The target is the bacterial DNA mismatch repair protein MutT.

Target sequence: MPQGEAIVAVLLRADRLLVVRRGPTIARPGYWQPLSGRVEPGETQREALLREVREEVGLTVVPLAKVWESETDDGRFRLHWWTARADDGEVVPDPVEVAEARWITPAEFPALDPIFEGDLEFFDRILPSL

Starting nanobody, numbered sequentially along the chain: ELQLVESGGGLVQAGGSLTVSCAASGFTVSDNIMGWSRQAPGKERELVAAINPEGITAYADTVKGRFTISRDNAKNTLYLQMNSLKPEDTAMYYCAKYDYHGYIKTIYWGQGTQVTVSG

This is the structural model for those sequences.
């Protein structure tokens, strides 16, 4: 049973989405992923999305739609995937969480190393069907 | 039962130094990812320093070279040494424990200690 809920932010700017490389001080350091974060007690998923994006990369976003659910590799969290439109602001990475941020096309994701294997299903199957 | 208690804040002249401390109970500081965040009036909370169990540290650009995070395992205490303080460093400083279950974090915060830099 999942221990909690988290969001995954599919942040869109034109034909690209934001991915981040996890910092050296946190769990699973160096992995590339779309931004993710826990839904806090008392928050909606939309509120968590806005907060996490603001905290971790300094952007303001407009949530568009929830498009998929998955679980973390260890099954501890249910992941709620949300598309959102990012403003034109500068990415300001959180120094603990984010070693690097990059705007990529979806086709570029499988070439990043390392990645969470479970995220490939989103890029391979879910994202094209949107 | 998890507790984080900050102390050591106060008033300091610009250019001065101050150390804030975070006494922890209910867990071992050196086994966990720990950090210091600050919140100035009217601003969002920002993470300024972190240290992981391996001793790897990370710092916000605004404090690099001036601030040093460290810990004392015998006292189970986290420290932030702040040198060359500026009025812009005025903020409530919070100790944080970062708990990762898989790759999703939960943050446990202390009550905070006020640092005021007069200029």
């Amino acid at each position: 049973m999942p221990q909690g809920e988290a969001i995954v932010a599919v942040l869109l700017r034109a034909d690209r989405l934001l991915v981040v490389r996890r910092g050296p001080t946190i769990a699973r350091p160096g992995y590339w992923q779309p931004l993710s974060g826990r839904v806090e007690p008392g928050e909606t998923q939309r509120e968590a999305l806005l907060r996490e994006v603001r905290e971790e990369v300094g952007l303001t976003v407009v949530p568009l739609a929830k498009v998929w659910e998955s679980e973390t590799d260890d099954g501890r969290f249910r992941l709620h995937w949300w598309t959102a439109r990012a403003d034109d602001g500068e990415v300001v990475p959180d120094p603990v969480e984010v070693a690097e941020a990059r705007w990529i096309t979806p086709a570029e994701f499988p070439a990043l190393d390392p990645i969470f294997e479970g995220d490939l299903e989103f890029f391979d199957r879910i994202l094209p069907s949107l | 039962e998890l507790q984080l208690v900050e102390s050591g804040g106060g008033l300091v002249q610009a250019g001065g130094s101050l150390t804030v401390s975070c006494a922890a109970s209910g867990f071992t500081v050196s086994d966990n990812i720990m950090g210091w965040s600050r919140q100035a009036p009217g601003k969002e909370r920002e993470l300024v320093a972190a240290i992981n169990p391996e001793g790897i540290t990370a710092y916000a650009d605004t404090v690099k070279g001036r601030f040093t995070i460290s810990r004392d395992n015998a006292k189970n205490t986290l420290y932030l040494q702040m040198n060359s303080l500026k009025p812009e460093d005025t903020a409530m400083y919070y100790c944080a424990k970062y708990d990762y279950h898989g790759y999703i974090k939960t943050i446990y915060w202390g009550q905070g200690t006020q640092v005021t830099v007069s200029g």

Every structure and effect described here is a prediction, and none rests on a binding measurement.

## Candidate 1

What happens when the binder's CDR3 takes the change p.Tyr100Met?

The modelled interaction gets weaker, and the starting design remains the running best. Tyr100 lies against the target's Ile26 and Ala27, whereas the methionine variant cannot be placed reliably. A flat, rigid ring may suit this loop better than a flexible chain.

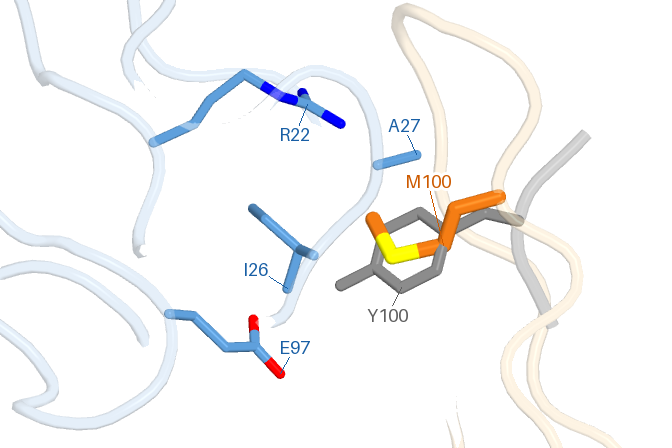
The change p.Tyr100Met, with the old side chain in gray, the new in orange, and target residues Arg22, Ile26, Ala27 and Glu97 in blue. In every panel, a dashed line is a polar contact in that particular model; a bond that most other predictions lack is treated as absent in the text.

## Candidate 2

How does p.Asn52Trp, in CDR2, fare?

It is predicted to be deleterious and is dropped. Asn52 hydrogen-bonds to the target's backbone at Pro24 and rests against neighbouring Thr25. No dependable structure emerges with tryptophan, but its bulky ring probably cannot reproduce the small amide's bond.

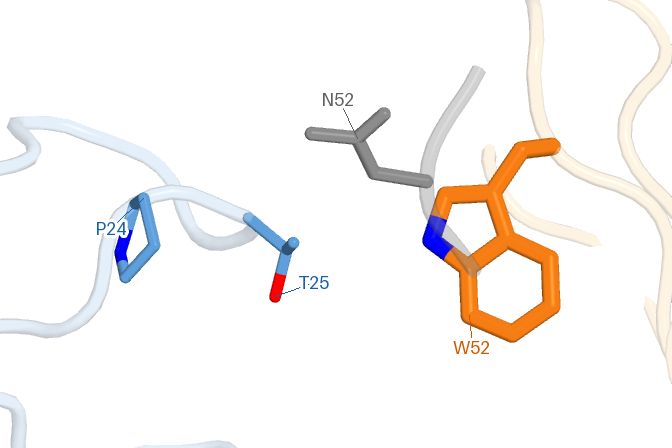
The change p.Asn52Trp beside the target's Pro24 and Thr25.

## Candidate 3

What does p.Ala58Arg do in CDR2?

The modelled interaction gets much stronger, making this the running best. Alanine only grazes the target's Thr25 and Pro95, while arginine lies against Pro24, Thr25 and Val96, spanning two target loops. Elsewhere, binder Ile56 gains contact with target Pro24, binder His101 hydrogen-bonds to target Asp74, and binder Tyr103 meets target Val8. Arginine forms no salt bridge, so the gain may come from a closer overall fit.

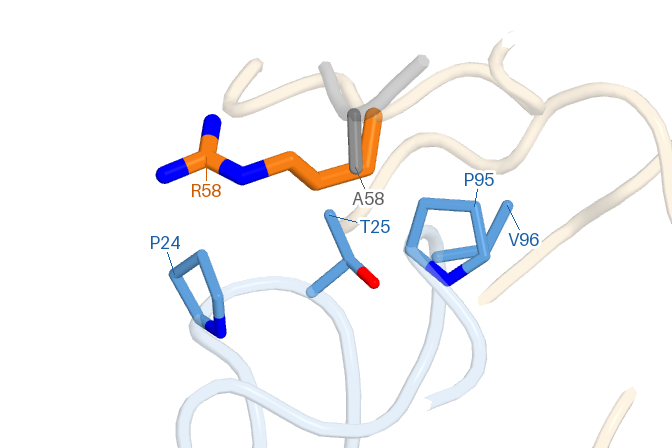
The change p.Ala58Arg among the target's Pro24, Thr25, Pro95 and Val96.

## Candidate 4

With Arg58 carried forward, what follows from p.Ile33Asn in CDR1?

The predicted effect is strongly negative, so Ile33 stays. Isoleucine sits against the target's Ile26 and Ala27, whereas asparagine only brushes these and Thr25. A polar amide is probably a poor partner for this nonpolar patch.

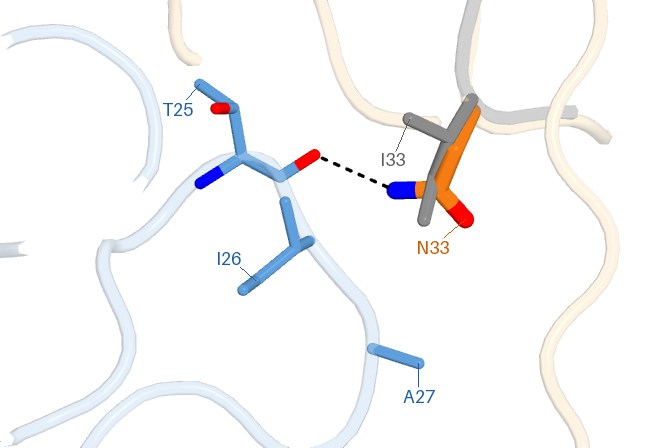
The change p.Ile33Asn near the target's Thr25, Ile26 and Ala27.

## Candidate 5

How does the design respond to p.Arg58Trp in CDR2?

The change is predicted to be very harmful and is discarded. Arg58 contacts the target's Pro24, Thr25 and Val96, but the tryptophan variant has no trustworthy placement. Its broad, rigid ring may not fit where arginine can bend.

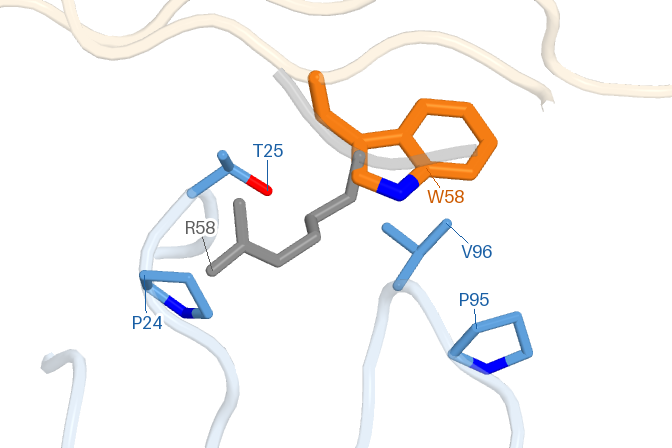
The change p.Arg58Trp with the target's Pro24, Thr25, Pro95 and Val96.

## Candidate 6

What about p.Arg58Tyr at the same site?

The modelled interaction gets much weaker, and Arg58 is retained. How this variant would sit is uncertain, so no replacement can be identified for arginine's contacts with target Pro24, Thr25 and Val96. Together with tryptophan, it suggests that aromatic rings fit poorly between these loops.

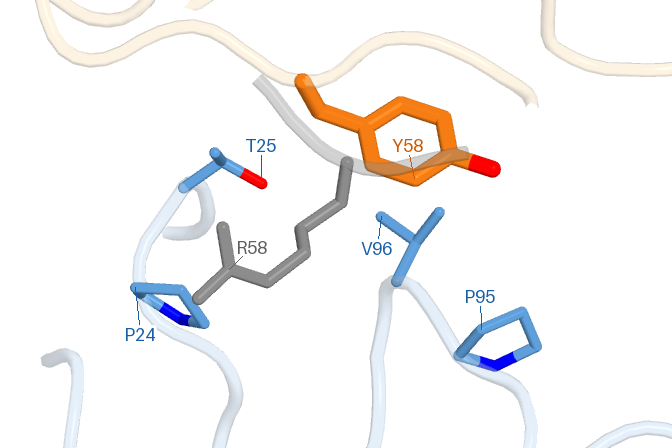
The change p.Arg58Tyr with the target's Pro24, Thr25, Pro95 and Val96.

## Candidate 7

What is the effect of p.Ile104Trp in CDR3?

It is predicted to be highly deleterious and is not kept. Ile104 nestles among the target's Ala6, Ser36, Gly37, Arg38, Thr72, Phe77 and Leu79, mostly strand residues. Tryptophan yields no reliable complex, plausibly because it is too large for this partly hydrophobic pocket.

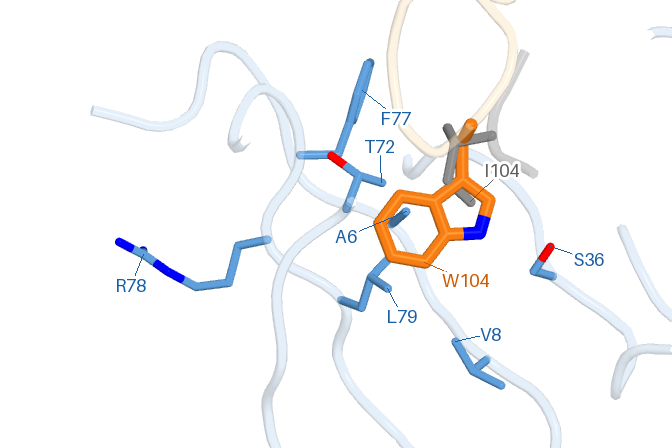
The p.Ile104Trp variant laid onto the earlier design's pose, with target residues including Ala6, Thr72, Phe77 and Leu79.

## Candidate 8

Where does p.Tyr59Val, in CDR2, leave the design?

The change is predicted to be neutral, and the running best keeps Tyr59. Both tyrosine and valine merely skim the target's Pro95 and Val96. Although next to the binder's sensitive position 58, this side chain seems to contribute little.

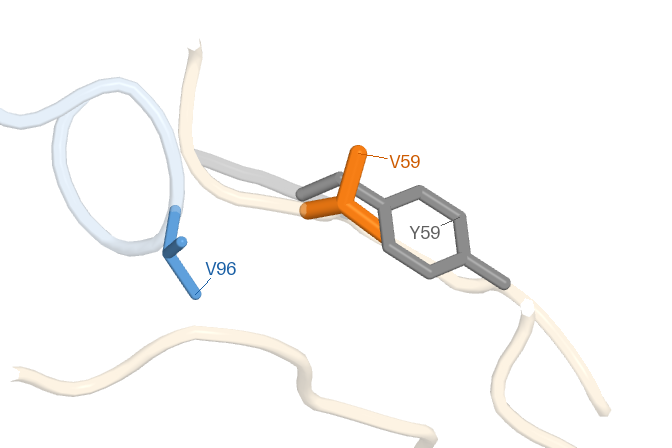
The change p.Tyr59Val near the target's Val96.

## Candidate 9

What comes of p.Ile104Leu, an exchange of isomers in CDR3?

The predicted effect is strongly negative, so isoleucine remains. Leucine still reaches the target's Ala6, Gly37, Thr72 and Phe77, but loses Ser36, Arg38 and Leu79. Binder Thr106 gains a hydrogen bond to target Arg38, while the binder's His101 and Tyr103 lose their respective bond to target Asp74 and contact with target Leu79. The pocket appears sensitive to where a side chain branches, even at equal size.

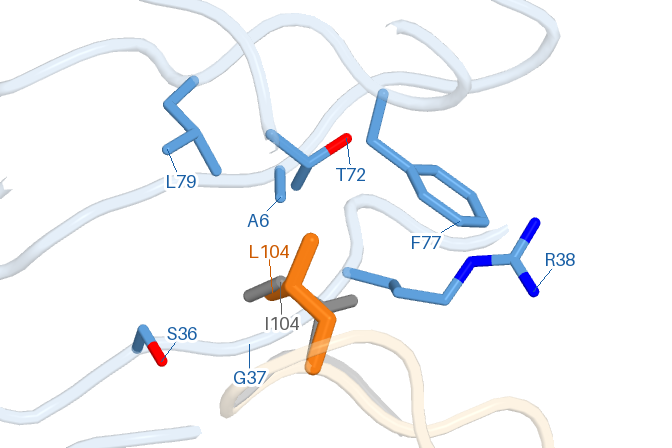
The change p.Ile104Leu amid target residues including Ala6, Arg38, Phe77 and Leu79.

## Candidate 10

How does p.Asn52Asp in CDR2 turn out?

The modelled interaction gets far weaker, and Asn52 stays. Asparagine touches target Thr25 and bonds to the backbone of target Pro24, while the aspartate variant's position is unresolved. Aspartate has a similar size but lacks the amide's hydrogen-bond donor. Taken with the tryptophan result, this suggests the site needs a compact donor.

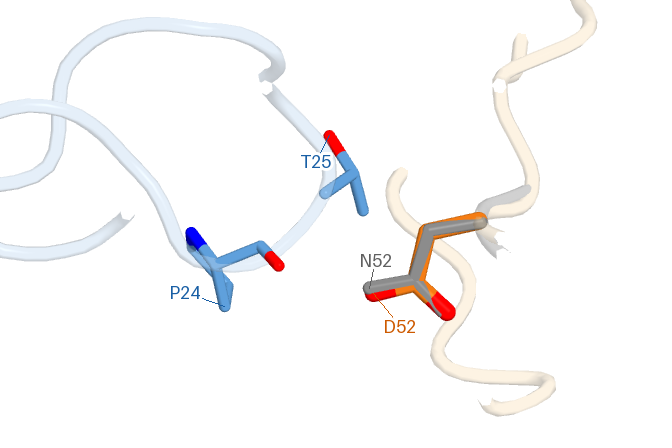
The p.Asn52Asp variant laid onto the earlier design's pose, beside the target's Pro24 and Thr25.

## Candidate 11

What happens with p.Ile56Gln in CDR2?

It is predicted to be harmful and is set aside. Isoleucine rests on the target's Pro24, whereas glutamine makes only glancing contact with Pro24 and Thr25. Proline's nonpolar ring probably favors a hydrocarbon neighbour.

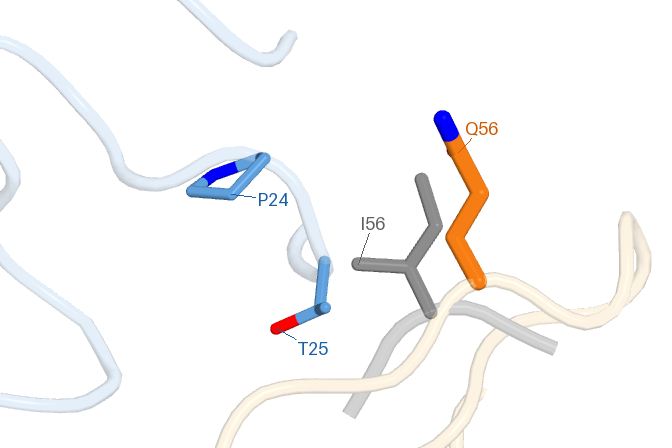
The change p.Ile56Gln next to the target's Pro24 and Thr25.

## Candidate 12

What does p.Tyr103Arg do in CDR3?

It is predicted to be beneficial and joins Arg58 in the running best. Tyrosine contacts the target's Val8, Gln33, Ser36, Leu79, Phe116 and Asp119, hydrogen-bonding to the last. Arginine keeps the Phe116 contact, forms a salt bridge with Asp119, and makes a backbone hydrogen bond to target Arg22.

Pairing with the acidic side chain seems to outweigh the reduced packing, even though binder His101 also loses its bond to target Asp74 and binder Ile104 its contact with target Thr72.

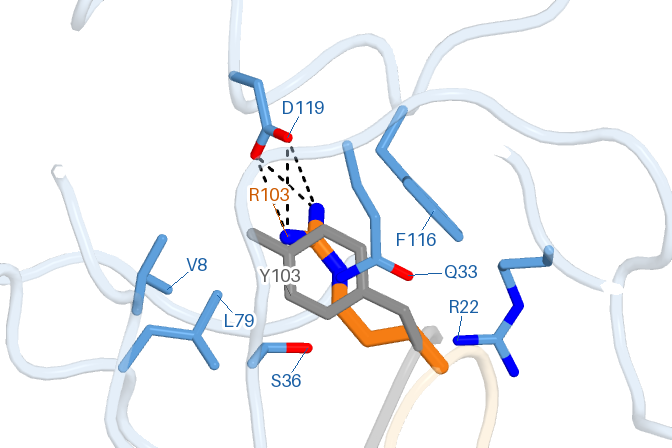
The change p.Tyr103Arg with target residues including Arg22, Phe116 and Asp119.

## Candidate 13

With Arg58 and Arg103 in the binder, how does p.Ile104Thr in CDR3 fare?

The predicted effect is sharply negative, and Ile104 is retained. Isoleucine here touches the target's Ala6, Gly37, Arg38, Phe77 and Leu79, of which threonine keeps only Phe77. Binder Thr106 gains a hydrogen bond to target Arg38, and binder Asp61 parts from target Pro95. Threonine branches as isoleucine does, but is probably too small and polar for the pocket.

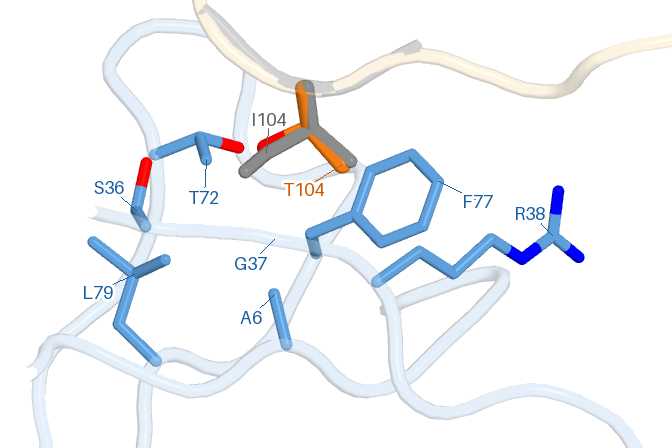
The change p.Ile104Thr amid target residues including Ala6, Arg38, Phe77 and Leu79.

## Candidate 14

What follows from p.Arg58Ser in CDR2?

It is predicted to be harmless but brings no gain, so Arg58 stays. Serine keeps contact with the target's Thr25 and Val96 while giving up Pro24, and binder Asp61 loses target Pro95. In this background, neither arginine's charge nor its length appears essential.

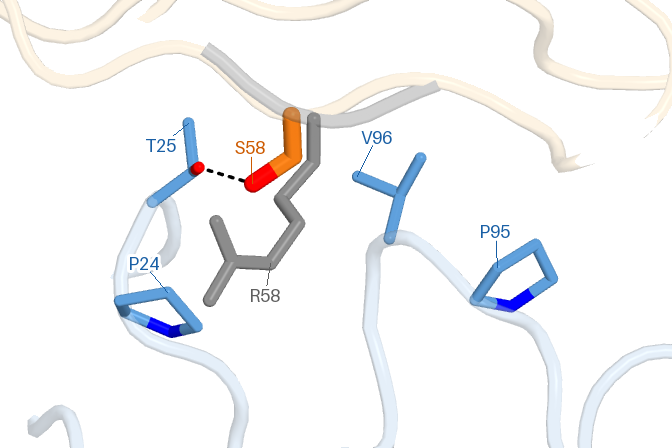
The change p.Arg58Ser among the target's Pro24, Thr25, Pro95 and Val96.

## Candidate 15

And what of p.Arg58Val at that position?

The modelled interaction gets much weaker, and the change is dropped. Like serine, valine touches the target's Thr25 and Val96 but not Pro24, and binder Asp61 loses target Pro95. In addition, the binder's framework Leu47 loses target Glu97. Valine's branching near the backbone might disturb the fit, but such similar contacts do not readily explain so large a difference.

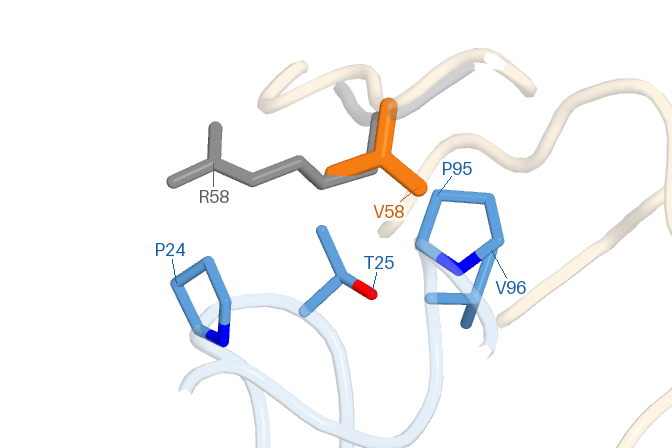
The change p.Arg58Val among the target's Pro24, Thr25, Pro95 and Val96.

## Candidate 16

How does p.Tyr100Met in CDR3 behave now that the binder carries Arg58 and Arg103?

It is predicted to be highly deleterious, so Tyr100 remains. Tyrosine still lies against the target's Ile26 and Ala27, and methionine again leaves the complex ill-defined. A loss in both backgrounds supports the idea that the ring matters here.

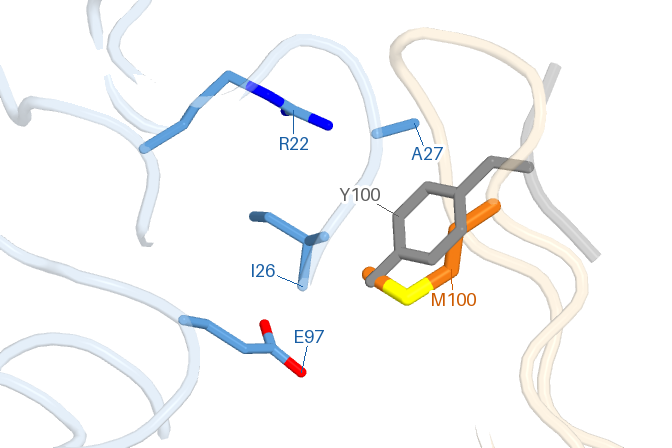
The change p.Tyr100Met near the target's Arg22, Ile26, Ala27 and Glu97.

## Candidate 17

What is the effect of p.Arg103Phe in CDR3?

The modelled interaction gets far weaker, and Arg103 stays. Phenylalanine contacts the target's Gln33, Ser36, Leu79 and Phe116, but the salt bridge to Asp119 and the backbone bond to Arg22 are gone. Binder Arg58 gains a hydrogen bond to the backbone of target Pro95, which binder Asp61 no longer touches. Both arginine and tyrosine can bond to target Asp119, so phenylalanine's lack of a polar group is a likely cause.

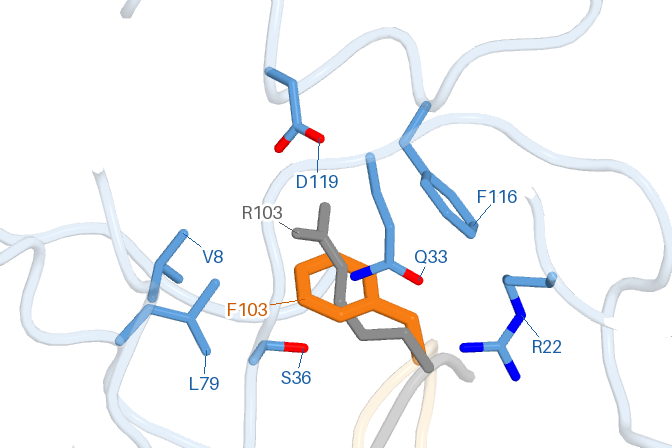
The change p.Arg103Phe with target residues including Arg22, Leu79, Phe116 and Asp119.

## Candidate 18

How does the design respond to p.Ala50Leu in CDR2?

The change is predicted to be helpful and enters the running best. Alanine scarcely reaches the target's Thr25 and Val96, while leucine settles against both. The larger nonpolar side chain probably fills space left open between these loops.

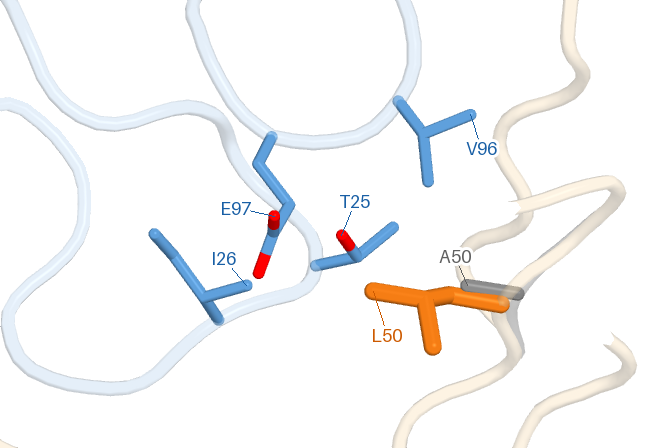
The change p.Ala50Leu beside the target's Thr25, Ile26, Val96 and Glu97.

## What this target wants from a binder

The best design overall combines p.Ala50Leu, p.Ala58Arg and p.Tyr103Arg. Its modelled interaction is much stronger than that of the starting nanobody, and its interface is predicted with confidence.

Final sequence: ELQLVESGGGLVQAGGSLTVSCAASGFTVSDNIMGWSRQAPGKERELVALINPEGITRYADTVKGRFTISRDNAKNTLYLQMNSLKPEDTAMYYCAKYDYHGRIKTIYWGQGTQVTVSG

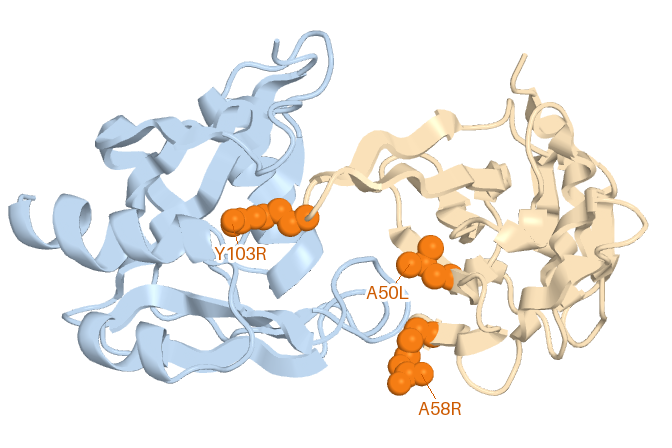
The whole final complex, with the target in pale blue, the binder in pale orange, and side chains that differ from the start as orange spheres.

In CDR3, the predictions favor isoleucine at 104, fitted against the target's Ala6, Arg38, Phe77 and Leu79. They also favor arginine at 103 to pair with target Asp119, and the tyrosine ring at 100 against target Ile26 and Ala27.

In CDR1 and CDR2, they favor nonpolar side chains along the target's loops: binder Ile33 on target Ile26, binder Ile56 on target Pro24, and binder Leu50 on target Thr25 and Val96. The binder's Asn52 supplies a compact hydrogen-bond donor to the target backbone. Binder position 58 does well with arginine, and about as well with serine.

The model also shows salt bridges from binder Lys105 to target Glu56 and Glu97 and from binder Glu44 to target Arg54, plus a hydrogen bond from binder His101 to target Arg76. No candidate alters these residues, so their importance is untested.

The predictions argue against polar replacements at binder positions 33 and 56, tryptophan or aspartate at 52, aromatic rings or valine at 58, methionine at 100 and phenylalanine at 103. At 104 they disfavor tryptophan, threonine and even leucine, so a side chain there seems to need the matching shape as well as hydrophobicity.